# A nanobody against a DUF2622 domain-containing protein

The nanobody covers a mixed surface on its target, a DUF2622 domain-containing protein from Enterobacterales. The patch takes in two helices rich in acidic residues, the end of a strand with its following loop, and the amino terminus.

Target sequence: MARSTFTVRVQLHEADWAQYEKLHAKMEESGYARQVTAESGTTYFLPDGEFSIRSSRQEGEIADEVITIANGVKDNACAVVTKSAGRAIRGLRKA

Starting nanobody: EVQLVESGGGVVQPGGSLRLSCVASRITFPIKVMAWYRQTPGNQRDWLATIHLSGSAIYADSVKGRFTVSRDNAKNTVYLQMNSLRPEDTALYYCRDNIEDYWGQGTLVTVSS

Co-folded model of the target and the binder:
Amino acid sequence: MARSTFTVRVQLHEADWAQYEKLHAKMEESGYARQVTAESGTTYFLPDGEFSIRSSRQEGEIADEVITIANGVKDNACAVVTKSAGRAIRGLRKA
Amino acid sequence: EVQLVESGGGVVQPGGSLRLSCVASRITFPIKVMAWYRQTPGNQRDWLATIHLSGSAIYADSVKGRFTVSRDNAKNTVYLQMNSLRPEDTALYYCRDNIEDYWGQGTLVTVSS
Repeated sequence: MARSTFTVRVQLHEADWAQYEKLHAKMEESGYARQVTAESGTTYFLPDGEFSIRSSRQEGEIADEVITIANGVKDNACAVVTKSAGRAIRGLRKA
Repeated sequence: EVQLVESGGGVVQPGGSLRLSCVASRITFPIKVMAWYRQTPGNQRDWLATIHLSGSAIYADSVKGRFTVSRDNAKNTVYLQMNSLRPEDTALYYCRDNIEDYWGQGTLVTVSS
């Protein structure tokens, strides 16, 4: 199966930082990275609630898992899963 | 390269139970995150459950309360206990290594009324 790069955006509505920290930990435990490596070799942290994964899954398969993780942290979360054709990075903190 | 082999599929009546196994080989450490999926012909695969190395697990709403995932790290094995089976649970069931993105070949479950 061909692998693609996906960008995952999760929003926890009216959440505090502790809830976003919990989201980040649980997502990373499931294989979703909080960091991306640019072509230069430099690794950057993604914005809060954003993740990257390379996977042979389809967007919907990823979204189903992701929304379940997010709702376990705070009810009524939302998520967008995008199969990336490319990504550009500006202003992110180096890892 | 990680190799995953599912087993335990078969034919069962509605309301019955089955326990599937997923054995991982060619590994140096226990698989950190494993997931179960199922697929019916002509449809996309459905995510069912994910289990972490700690044993903590999350479930899709469609199977919560009926399916339980567990693991035996000494045997490099993950299990899916399926109870109260329904005809719509008929599918090919796969395990997947979430980190390294390897899939097993699947085990068939048929729930016939």

Residues are numbered sequentially along each chain, without an antibody numbering scheme. All structures and binding effects here are computed, and none has been tested experimentally.

At the outset, the nanobody's CDR3 meets target Arg3, Ser55, Ser56 and Arg57, while CDR1 and CDR2 lie against the helices around target Ser30 and Thr68. The framework also takes part, reaching target Arg57, Glu61 and Asp64. Each mutant is compared with the parent sequence, meaning the best design up to that point.

## CDR3 at the amino terminus and CDR2 along the helices

In silico, the D101E mutant's predicted affinity falls far below that of the parent sequence. Asp101, in CDR3, forms a salt bridge and a backbone hydrogen bond with target Arg3, rests against Ser55, and hydrogen-bonds to both the backbone and side chain of Ser56. With glutamate, the nanobody has no reliable placement. The charge is unchanged, so the extra methylene probably carries the carboxylate out of register with these partners.

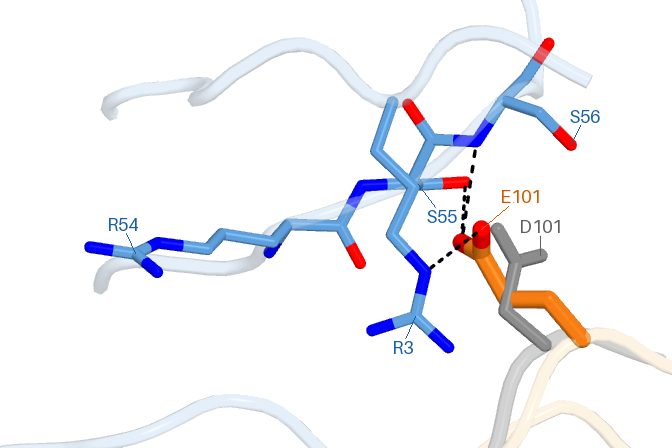
D101E beside target Arg3, Arg54, Ser55 and Ser56, with the old side chain gray, the new one orange and target residues blue. Each close-up shows one of several predicted models, with close polar atoms joined by dashes; only those that persist from model to model count as bonds in the text.

Judged against the parent sequence, the Y59V mutant's predicted hold is neither firmer nor looser. CDR2 residue 59 only grazes target Thr68, as either tyrosine or valine, so the ring seems to contribute little. The backbone hydrogen bonds from binder Glu100 and Asp101 to target Arg3 also drop out, at no evident cost.

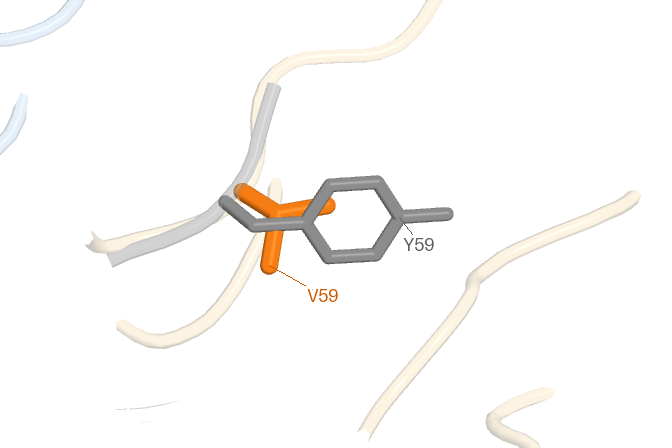
Y59V, with no target residue close enough to be drawn.

For H52R, the computed binding verdict is unfavorable. His52 of CDR2 lies against target Glu29 and Ser30 and hydrogen-bonds to the Glu29 backbone, whereas the arginine mutant has no well-defined binding mode. A positive charge looks attractive beside a glutamate, but a long, flexible chain may be a poor substitute for a ring on this helix.

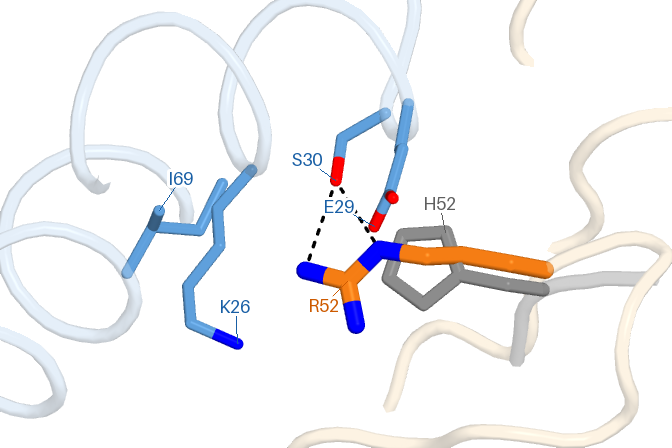
H52R with target Lys26, Glu29, Ser30 and Ile69.

D101F gives a far worse predicted binder, and its position on the target becomes uncertain. Phenylalanine can neither pair with target Arg3 nor accept hydrogen bonds from Ser56 as aspartate does, and its bulk probably fits badly in this polar site.

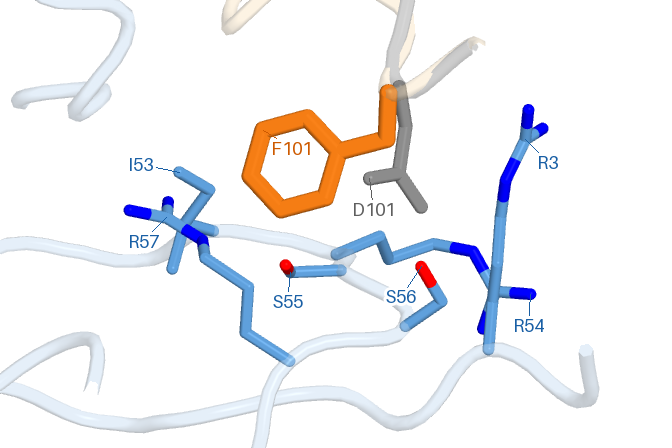
D101F laid onto the earlier design's pose, with target Arg3, Ile53 and Arg54 through Arg57.

In simulations of the complex, the S56D mutant is predicted to bind more favorably than the parent sequence. This is the binder's residue 56, in CDR2, and neither serine nor aspartate makes a lasting contact with the target, so the contacts do not explain the gain. S56D is carried forward.

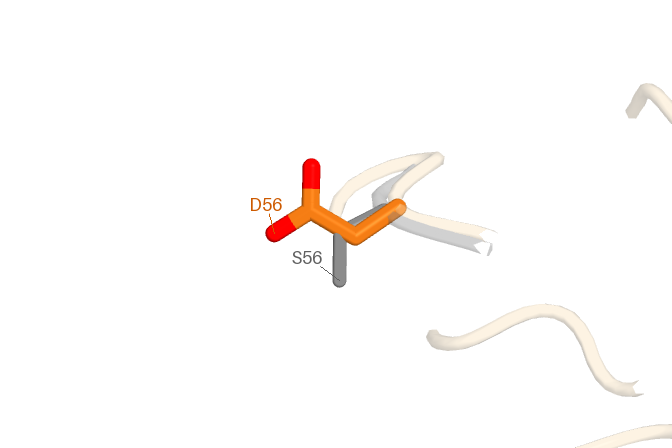
S56D, with no target residue near enough to appear.

## The middle of the interface

When I99R is modeled, the complex is strongly destabilized. Ile99 of CDR3 only brushes target Glu29, Ser30 and Gly31, yet arginine leaves the nanobody without a dependable pose. The branched hydrophobic side chain may help shape the loop, or there may be no room for a long charged one.

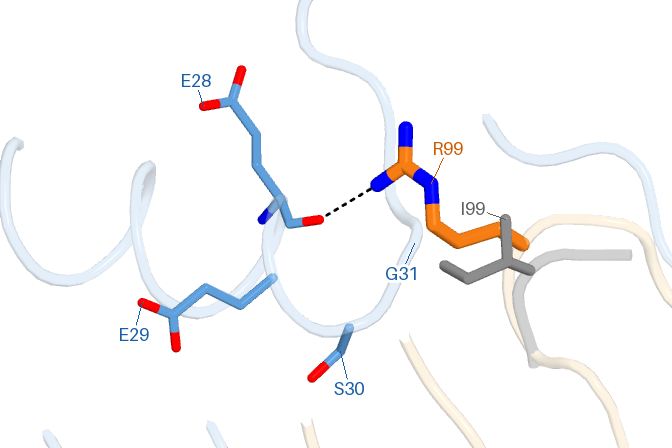
I99R next to target Glu28, Glu29, Ser30 and Gly31.

The D101G mutant's computed affinity drops steeply relative to the parent sequence, and no convincing complex emerges. Glycine removes the carboxylate that links target Arg3 to Ser56 and may also loosen CDR3. It adds no bulk, so crowding alone is unlikely to explain this position's sensitivity.

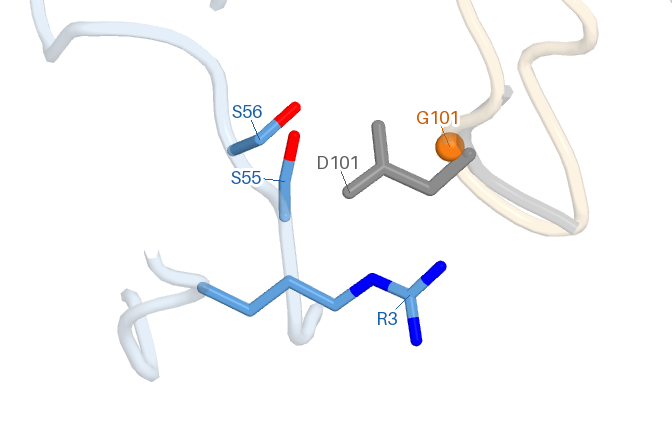
D101G overlaid on the earlier design's pose, with target Arg3, Ser55 and Ser56.

The N98D mutant's modeled hold is looser than that of the parent sequence. Asn98 of CDR3 hydrogen-bonds to target Glu65. Aspartate has nearly the same shape but lacks the amide donor and sets a negative charge beside that glutamate, so repulsion is the likely cause. Binder Val33 also loses touch with target Ser30, and Asp101 loses its backbone hydrogen bond to Arg3.

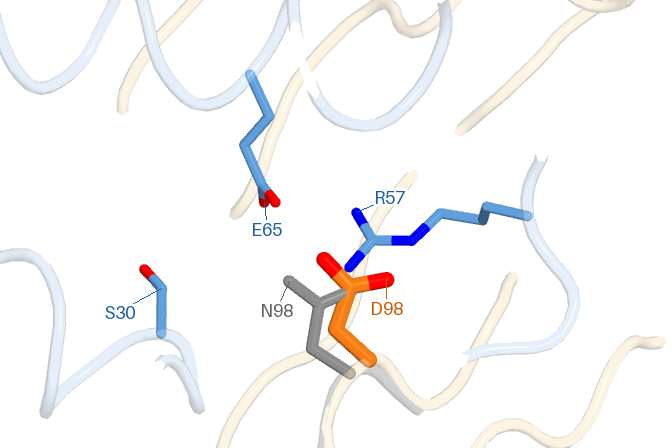
N98D among target Ser30, Arg57 and Glu65.

With T50V, the prediction is strongly unfavorable. Thr50 of CDR2 also hydrogen-bonds to target Glu65, and the valine mutant cannot be placed with confidence. Swapping a hydroxyl for a methyl barely changes the size, which suggests that the Glu65 carboxylate needs a polar partner when the binder covers it.

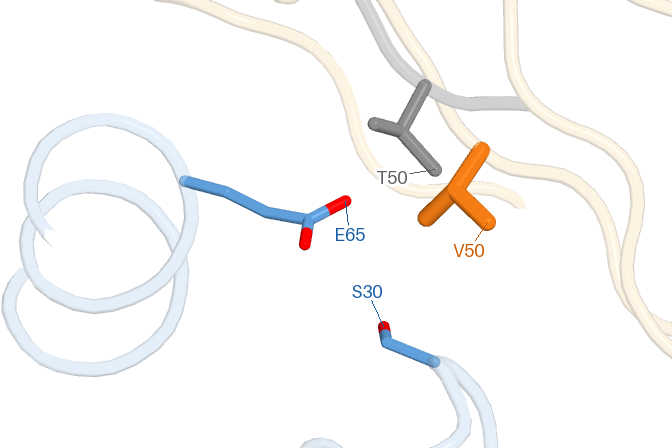
T50V with target Ser30 and Glu65.

## CDR3 around target Arg3

D101N yields a much weaker predicted binder, with no settled orientation on the target. Asparagine keeps aspartate's reach and can still hydrogen-bond, but cannot form the salt bridge to target Arg3. This points to the charge itself as important.

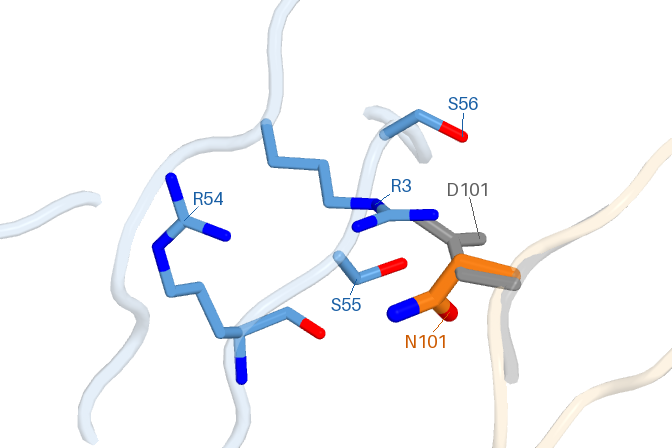
D101N set onto the earlier design's pose, with target Arg3, Arg54, Ser55 and Ser56.

In the simulated complex, the D101S mutant is expected to bind far less favorably than the parent sequence, and its placement is unreliable. Serine is polar but short and neutral, so it presumably cannot span target Arg3 and Ser56 as aspartate does.

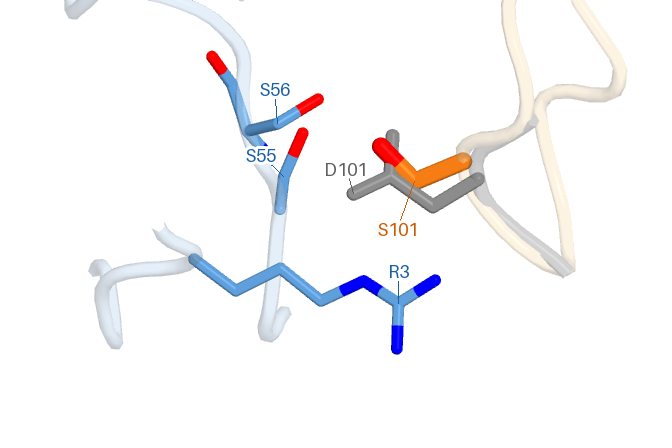
D101S superposed on the earlier design's pose, with target Arg3, Ser55 and Ser56.

When Y102E is modeled, the complex is stabilized. Tyr102 of CDR3 makes only glancing contact with target Arg3, whereas glutamate forms a salt bridge with it, alongside the one from Asp101. That pairing plausibly outweighs the loss of binder His52's packing against target Ser30 and of the Glu100 backbone hydrogen bond to Arg3. Y102E joins S56D in the parent sequence.

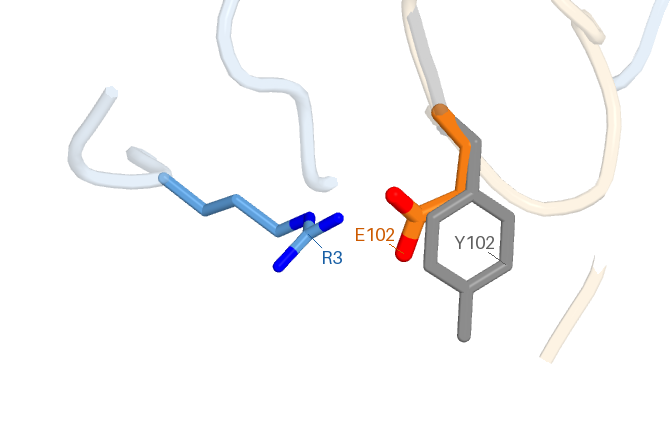
Y102E beside target Arg3.

In silico, predicted affinity declines sharply with E100K. Glu100 of CDR3 now only skims target Arg3. Lysine actually restores the backbone hydrogen bond to it, and binder His52 settles against target Ser30 again, although Asn98 loses a hydrogen bond that it makes to the Ser30 backbone in the parent sequence. These shifts hardly account for so large a drop. Reversing the charge of a loop residue near Arg3 may be the real cost.

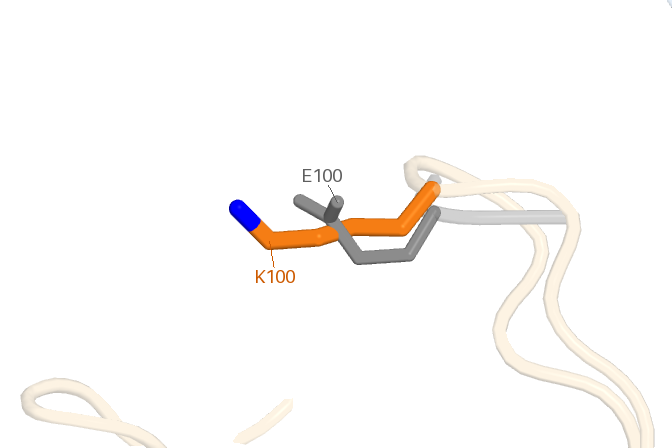
E100K, with no target residue within drawing range.

D101E, now made in the parent sequence carrying S56D and Y102E, has a far looser predicted hold. Aspartate's bonds to target Arg3 and Ser56 again give way to an uncertain pose, so the neighboring Glu102 does not compensate. Together, the mutants at position 101 suggest that both the charge and the length of aspartate matter.

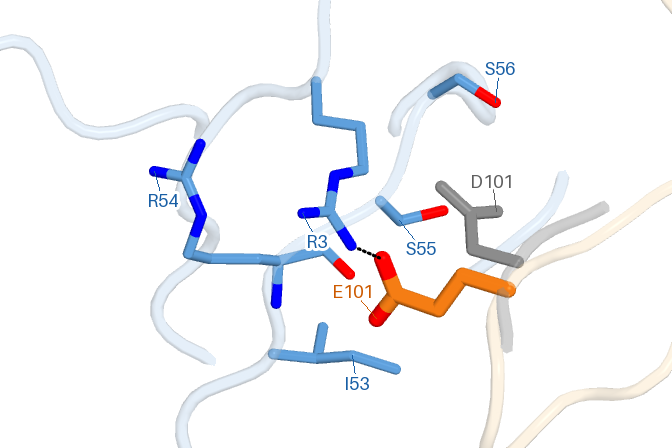
D101E with target Arg3, Ile53, Arg54, Ser55 and Ser56.

## CDR2 on the helical face

For H52Y, the computed verdict is strongly favorable. In the current parent sequence, His52 lies against target Glu29 and hydrogen-bonds to Ser30. Tyrosine keeps these interactions and extends the packing to Ser30 and to Lys26, a turn back along the helix, while binder Val33 loses contact with Ser30. Given the arginine result, the benefit probably comes from a broad, flat ring with a polar tip more than from length alone. H52Y is kept.

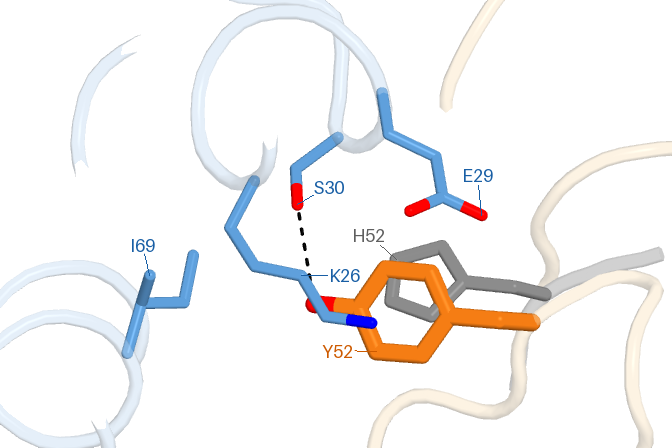
H52Y against target Lys26, Glu29, Ser30 and Ile69.

Y59Q brings no appreciable change in predicted binding. Glutamine, like tyrosine, makes only marginal contact with target Thr68. As with valine, the result fits a position on the rim of the interface, and Tyr59 stays.

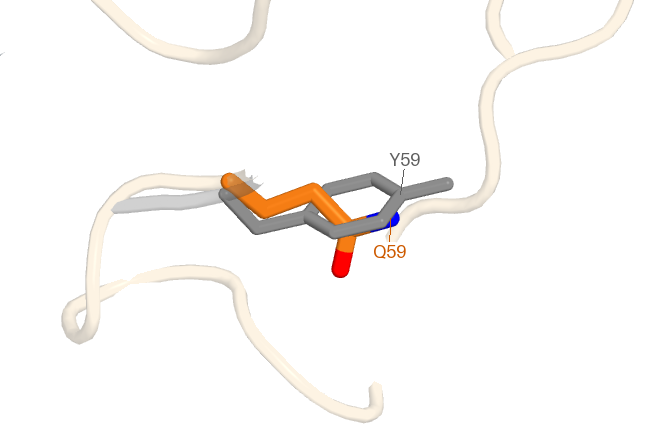
Y59Q, with no target residue close enough to be shown.

## The assembled interface

The best design overall carries H52Y, S56D and Y102E. It is predicted to bind far better than the starting nanobody, with a confidently modeled interface.

Final nanobody: EVQLVESGGGVVQPGGSLRLSCVASRITFPIKVMAWYRQTPGNQRDWLATIYLSGDAIYADSVKGRFTVSRDNAKNTVYLQMNSLRPEDTALYYCRDNIEDEWGQGTLVTVSS

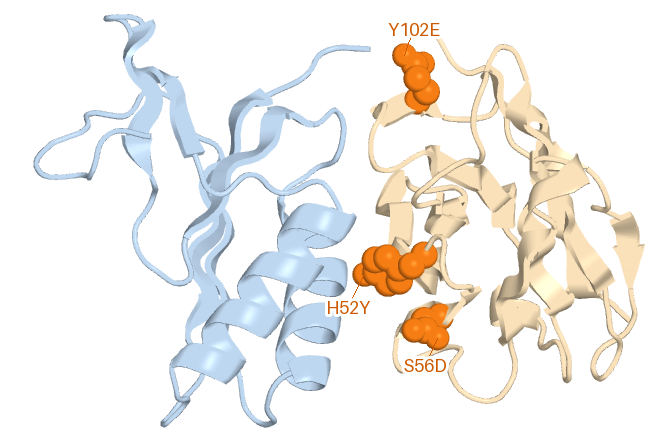
The whole final complex, with the target pale blue, the binder pale orange and the side chains that differ from the start as orange spheres.

## What this target wants from a binder

Around target Arg3, the predictions favor an acidic CDR3. Binder position 101 calls for aspartate, which links Arg3 to Ser56, and longer, bulkier, smaller and neutral replacements all fare far worse. Glutamate at 102 adds a salt bridge to the same arginine.

At target Glu65, the models favor neutral hydrogen-bond donors, namely binder Thr50 and Asn98. On the helix bearing Lys26, Glu29 and Ser30, they prefer tyrosine at binder position 52. Aspartate is favored at binder position 56 for reasons that remain unclear, and position 59 tolerates both alternatives tried.

Other binder residues complete the modeled interface, although no mutation tests them. Tyr37, Arg96 and Trp103 surround target Arg57, Arg45 pairs with Glu61, Val33 rests on Glu29, and Trp47 and Ile58 cover the helix from Asp64 to Ile69.

The predictions argue against replacing Asp101 and against presenting target Glu65 with a carboxylate or a purely hydrophobic side chain. They also disfavor the positive charges tried at binder positions 52, 99 and 100, however inviting the target's acidic helices may look.